A minibinder on a hemerythrin-like domain: replacements at the interface and their predicted effects

The target is a hemerythrin-like domain-containing protein from Pseudomonadota; hemerythrins are best known as iron-containing proteins that carry oxygen in some marine invertebrates. The site is mostly helical. It offers acidic residues (D30, E48, E84, E95, E158), polar ones (N37, Q44), nonpolar or aromatic ones (L33, V41, A45, F91, Y154, V159), and a stretch around G162, I163 and K164 where a helix gives way to a loop. Every structure and every change in binding described here comes from a structure-prediction model's view of the interface, and none has been measured in a lab.

Target sequence: MLVKIIHKQHLDLRELFMQHQEFLLQGQLDEALTCLNSFNVCHQAHAELEERYLFPEFAKIERQSRWDISLYEKEHEKIASLSETISNDLFWLSEQQLTESQMRRNIIALLDKEKTFKGLTEHHEEREEEAMLKELDEKLDAKHIKQLASDIKYTWAEVMGGIKHIPTLSRQAD

The binder is a 79-residue minibinder, and its starting sequence is the first template.

Starting binder: MFESPVEFLERLAAGELTEEEIRREMKKAASKLRGALKEIFERLGREKAEKAAEALEKLNDFDVAEAQVRLFRVWLEKQ

Backbone model:
């Protein structure tokens, strides 16, 4: 079931972003940036496998939900753009020599952007799970779903196998 | 420092970078390196892209390097 597989990836990504935010709140900017870079690589892989394996199939079926593929594509673009802005801001911050008060104020400003980012990604993920992926699971035959699931799982396993500094993600998959 | 992640990868593969230069650029641009590998492949060919991927893979102290090389090789298999 495509909904179940992608939902798990969404949970993995949310956990990784939360770990980034924990470092950020502690003022550990190098660690926060390392974790954010890991999140960005995983999120880009997630978006790419959706665009490669799922969007073409969604374009072929007779869609019932109100949201077409162009909405999902636009959401991927907005998420990528905001993610890049956040990464650039954190990198800039990591190179500054700031007082504790200046540091805290910059962290607050970054967390405000991250709240917008989380809202955007979570609404996008809910739309995928409740509409596009549900329709794909209902309308594609079981053999085709199995092949798509296999390709998606393989790509995801390659990404997660490369992320070594966050080993707890594999334990939280249960 | 670097005009692009492609320049970074080319100089990394050439052995031209210090550890400090590598650490700073990995902090700045780590999530962009698979895109840069694809760009090298498309503009300069498979051999150059594979050499850059090998150089990136040798950065074992950076988890994202291995992940991006793995993803790039998955992408290559489908070209």

In the starting model, binder helix 2 brings R24 and K27 to target E95 and D30, while R34 and K38 on helix 3 both reach target E48. Binder helix 5 lays V64, A67, L71 and V74 along the target's less polar surface.

What happens with K38R/D63A? Binder K38, on helix 3, forms a salt bridge with target E48. Binder D63, in the loop before helix 5, packs against target I163, K164 and H165 and hydrogen-bonds to them at several points. The mutant is predicted to bind better than the template, so both replacements are carried forward. R38 keeps the salt bridge, and A63 keeps one backbone-to-backbone hydrogen bond with K164. The contacts don't show why fewer bonds at 63 should help, and the pair leaves the credit unassigned.

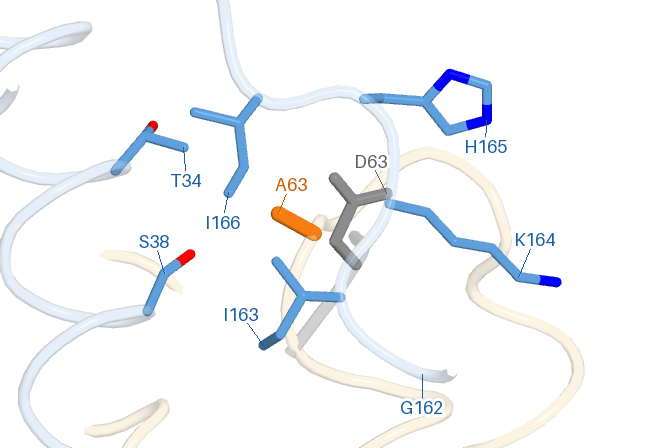
Close-up of D63A near target G162, I163, K164 and H165, with the old side chain gray, the new one orange and the target's residues blue. Only one of the repeated predictions is pictured each time, with dashes for its possible hydrogen bonds; the text counts only contacts that most of the models share.

Can K28H/V74P be accommodated? Binder K28, on helix 2, packs on target F91, and binder V74, on helix 5, packs on target Y154 and E158. The modelled interaction gets much weaker, and the template stays. H28 still rests on F91, but P74 has no steady contact, and binder E66 and A67 lose contacts with target G162 and I163. Proline fits poorly within a helix, which may be the larger problem, though the pair can't prove it.

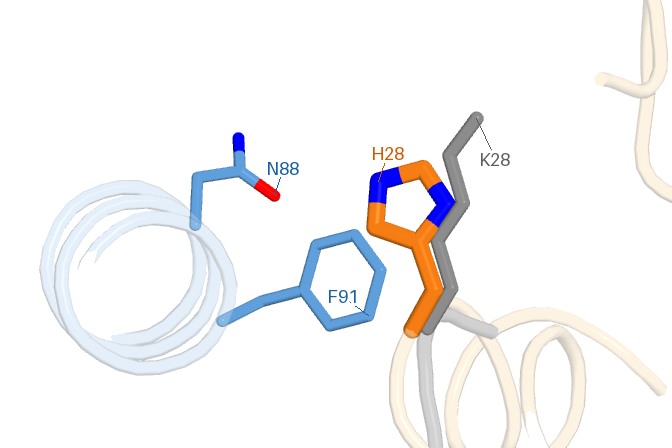
Close-up of K28H beside target F91 and N88.

What do slightly different nonpolar side chains do on helix 5, in Q68M/V74I? Binder Q68 packs on target V41, and V74 again covers Y154 and E158. This mutant scores far below the template and is dropped. Neither new side chain is placed confidently in the model, so no contact can be read and the cause stays open.

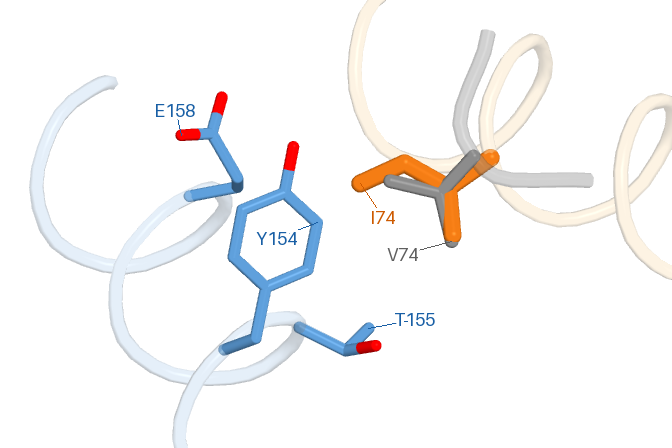
Close-up of V74I near target Y154, T155 and E158.

How does A30G/K78Q fare? Binder A30 packs on target N37 from the loop after helix 2. Binder K78, near the end of helix 5, hydrogen-bonds to target Y53 but also lies against target R52, a residue of like charge. The mutant is computed to be favorable and becomes the new template. G30 gives up its contact, while the backbone of binder M26 gains a hydrogen bond to N37. Q78 hydrogen-bonds to both R52 and Y53. Removing a positive charge beside R52 is a likely benefit, although A30G may contribute.

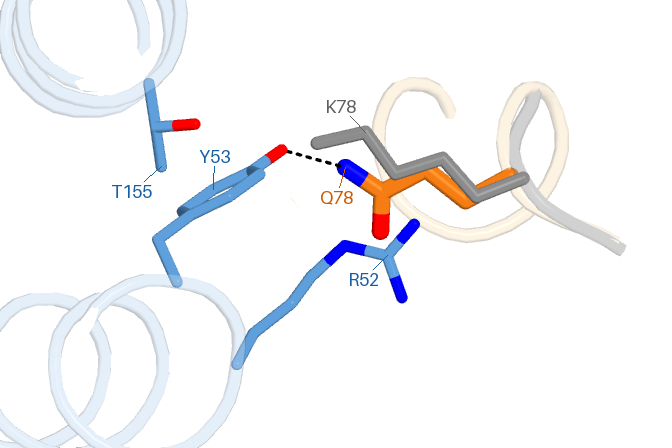
Close-up of K78Q near target R52, Y53 and T155.

Does the interface need both residues changed in S31Q/R38N? Binder S31 packs on target N37, and its backbone hydrogen-bonds to target Q44; binder R38 holds its salt bridge with E48. The mutant is expected to bind about as well as the template, which is kept. Q31 packs on N37 and N40 without the Q44 bond, and N38 touches nothing steadily. Binder R70 picks up a salt bridge with target E158. Binder R34 still pairs with E48, which may soften the loss of R38.

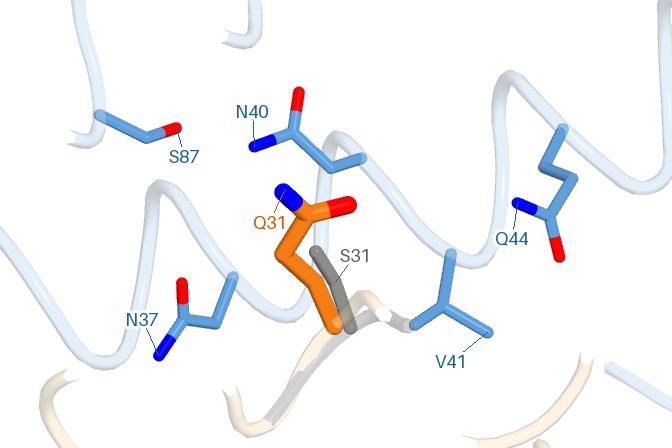
Close-up of S31Q near target N37, N40, V41 and Q44.

Can A29N/G35N matter when neither binder residue has a steady contact with the target? A29 lies on helix 2 and G35 on helix 3. The mutant is predicted to bind better, and both replacements enter the template. N29 and N35 don't touch the target steadily either, so the contacts offer no explanation. An effect within the binder itself is possible, but nothing here demonstrates it.

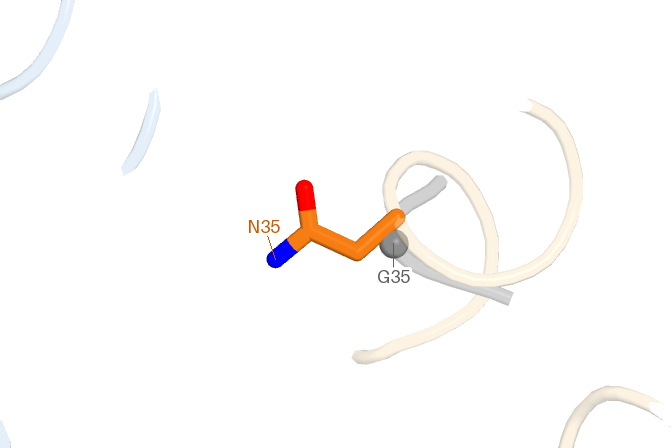
Close-up of G35N, with no target residue close enough to be drawn.

What if aromatic rings take over in K27Y/Q78F? Binder K27 forms a salt bridge with target D30, packs on target L33 and F91, and hydrogen-bonds through its backbone to N37. Q78 makes its hydrogen bonds to R52 and Y53. The replacements are computed to be unfavorable, and the template stands. Y27 still packs on D30, L33 and F91, and F78 packs on R52 and Y53, but the salt bridge and the hydrogen bonds are gone. A likely reason is that neither ring can replace those polar interactions.

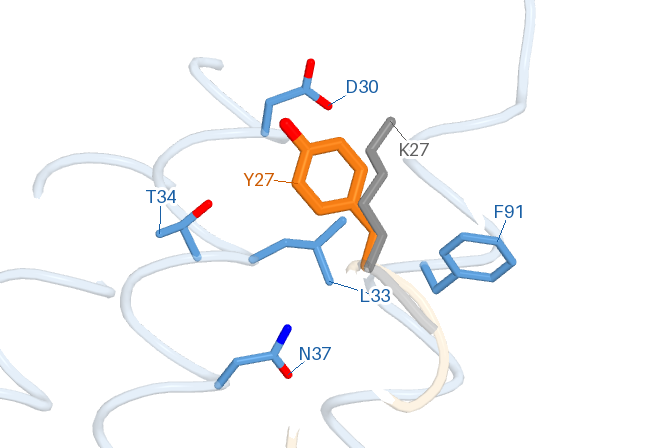
Close-up of K27Y near target D30, L33, N37 and F91.

Would longer nonpolar side chains suit the loop before helix 5, as in N60M/A63M? Binder N60 has no steady target contact, and A63 has only its backbone bond with K164. The mutant scores below the template and isn't kept. M60 still touches nothing steadily. M63 packs on target I163, H165 and I166, but the K164 bond disappears and binder A67 loses target V159. The added bulk at 63 may disturb the fit there, though M60 can't be excluded.

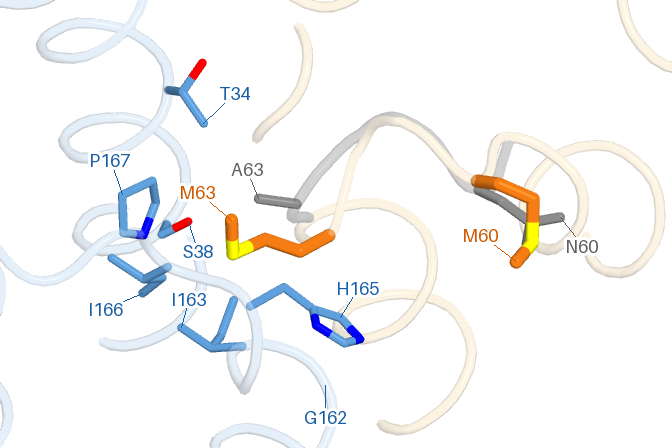
Close-up of A63M and N60M near target I163, H165 and I166.

How much rests on the two side chains trimmed in S31A/F62L? S31 offers its backbone bond to Q44, and binder F62, in the loop, has no steady target contact. This is expected to be a much weaker binder, so the template remains. A31 packs on N37 without the Q44 bond, L62 touches nothing steadily, and contacts from A63, V64 and A67 are lost. The S31Q mutant also lacks the Q44 bond yet holds level, so that loss alone explains little.

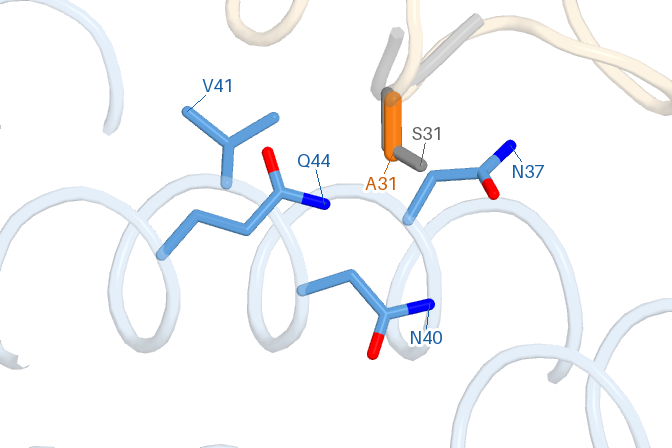
Close-up of S31A near target N37, N40, V41 and Q44.

Can polar side chains serve in F62E/V74Q? F62 makes no steady target contact, while V74 packs on Y154 and E158. The modelled interaction weakens sharply, and the template is unchanged. E62 makes no steady contact either. Q74 hydrogen-bonds to E158 but leaves Y154, and the backbone bonds from K27, S31 and A63 vanish. Exchanging a nonpolar contact beside Y154 for a polar side chain may be part of the cost; F62E can't be separated from it.

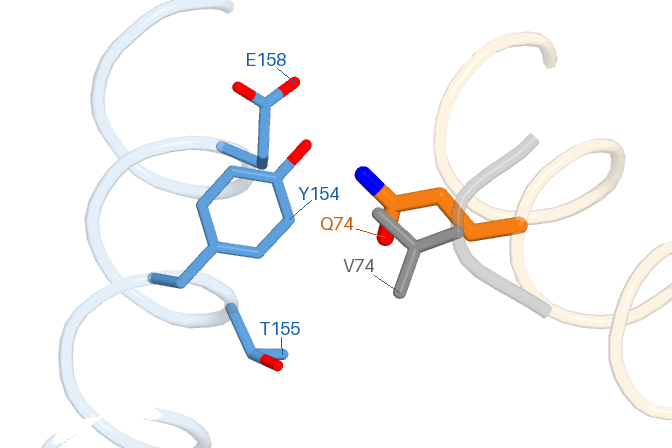
Close-up of V74Q near target Y154, T155 and E158.

Is V64T/E77D a gentle change? Binder V64, on helix 5, packs on target N37, S38 and V41, and binder E77 only grazes target Y154. The mutant is computed to be nearly neutral, and the template is retained. T64 keeps all three of V64's contacts, while D77 has none that is steady. Threonine is close to valine in size, which probably explains why those contacts survive.

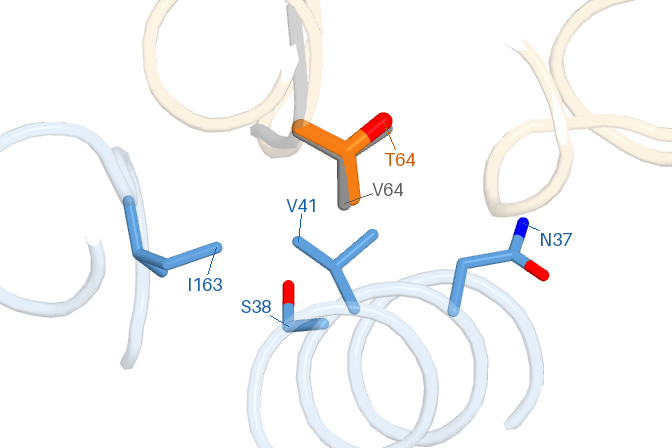
Close-up of V64T near target N37, S38, V41 and I163.

What does R24Y/R70K do to two arginine positions? Binder R24 packs on F91 and forms a salt bridge with E95; binder R70, on helix 5, packs on E158 and G162. The mutant is predicted to bind worse and is set aside. Y24 keeps F91 but not E95. K70 packs on V159 and hydrogen-bonds to the backbone of E158, while E66 and A67 lose their packing on G162. Tyrosine's lack of positive charge beside E95 is a plausible cause, but R70K is also a candidate.

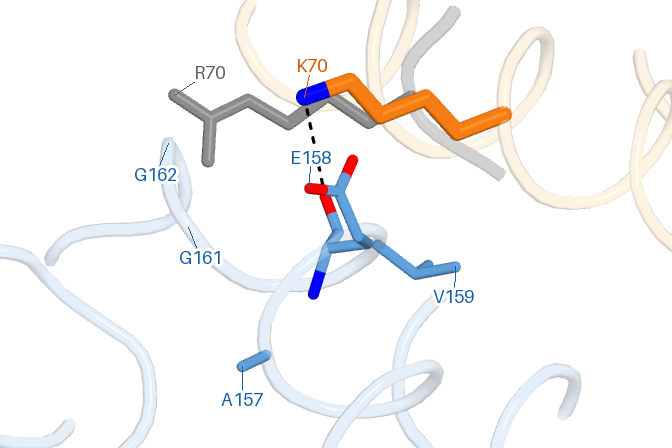
Close-up of R70K near target E158, V159, G161 and G162.

Can smaller side chains stand in for arginine in R34N/R70H? R34 forms a salt bridge with E48, and R70 packs on E158 and G162. The mutant scores far below the template, which stays. N34 hydrogen-bonds to Q44 instead of pairing with E48, H70 keeps only E158, and the backbone bonds from M26, K27 and S31 are lost. Neutral asparagine can't form the E48 salt bridge, which may matter, though the two replacements aren't separated.

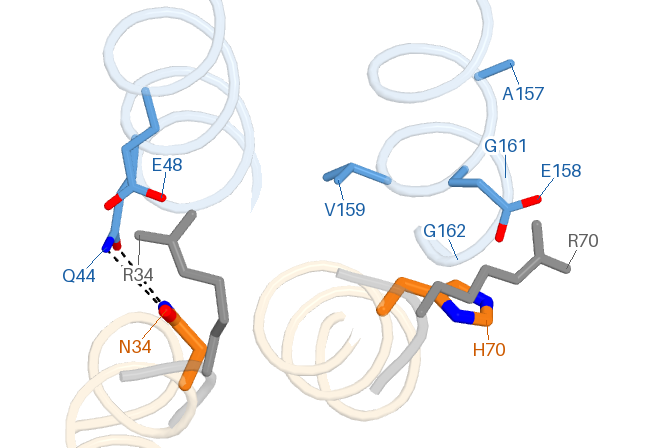
Close-up of R70H and R34N near target Q44, E48, E158 and G162.

What if R24F/M26V makes helix 2 more nonpolar? R24 again serves F91 and E95, and the backbone of M26 hydrogen-bonds to N37. The replacements are computed to be strongly unfavorable and aren't adopted. F24 still packs on F91 but loses E95, V26 has only a faint contact with N37, and contacts from A63, V64 and A67 disappear. An uncharged ring facing E95 is again a likely weakness, with M26V a possible contributor.

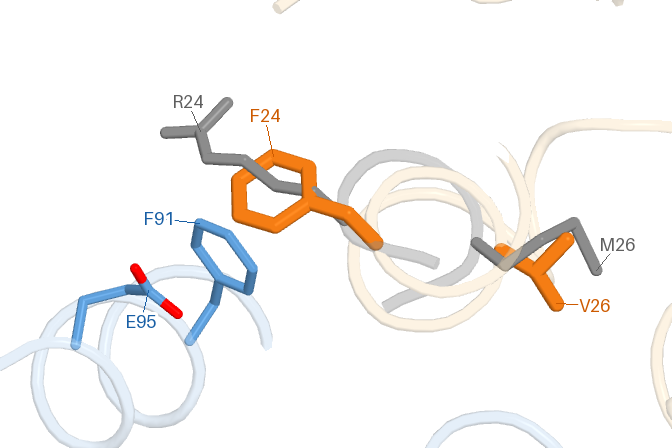
Close-up of R24F and M26V near target F91 and E95.

Do larger side chains fit in A63V/R70Y? A63 contributes its backbone bond with K164, and R70 packs on E158 and G162. The prediction is much worse binding, so the template holds. V63 makes only slight contacts and loses the K164 bond. Y70 packs on T155 and E158, while E66 and A67 lose G162. Extra bulk at 63 may be unwelcome, as it may be with methionine, but R70Y shares the doubt.

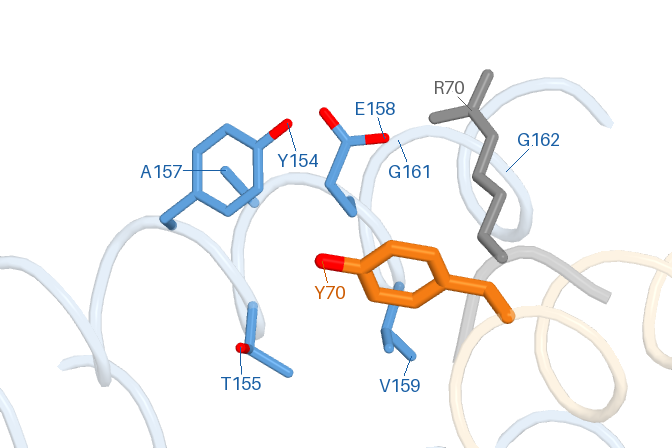
Close-up of R70Y near target Y154, T155, E158 and G162.

The overall best is therefore the A29N/G35N mutant, which also carries K38R, D63A, A30G and K78Q. It is predicted to bind far better than the starting design.

Final binder: MFESPVEFLERLAAGELTEEEIRREMKKNGSKLRNALREIFERLGREKAEKAAEALEKLNDFAVAEAQVRLFRVWLEQQ

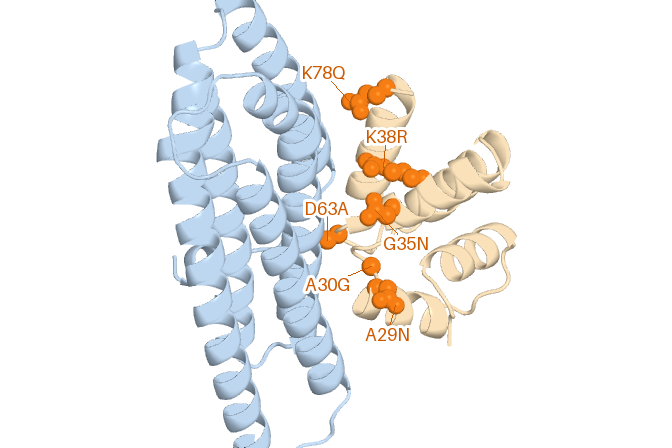
The whole final complex, with the target pale blue, the binder pale orange and the side chains that differ from the start shown as orange spheres.

What does this target want from a binder? The predictions favor positive side chains facing its acidic residues: binder R24 at E95, K27 at D30, K32 at E84, and R34 with R38 at E48. Aromatic replacements at 24 and 27 keep packing but lose charge, and every mutant containing one scores lower. Position 38 looks more forgiving, since R38N appears in a mutant that holds level.

Along helix 5, the model favors a modest nonpolar surface. V64, A67, L71 and V74 meet V41, A45, Y154, V159 and the G162 region. Threonine is tolerated at 64, but proline, isoleucine and glutamine at 74 all occur in much weaker mutants. R70 is best left alone, as lysine, histidine and tyrosine all come with losses. At 78, beside R52, a neutral side chain able to hydrogen-bond looks better than lysine or phenylalanine.

At 63, small alanine is favored over methionine or valine. F62 deserves caution despite having no steady target contact, because both mutants that change it fall far. Since all these replacements were tested in pairs, each lesson about a single position remains an inference.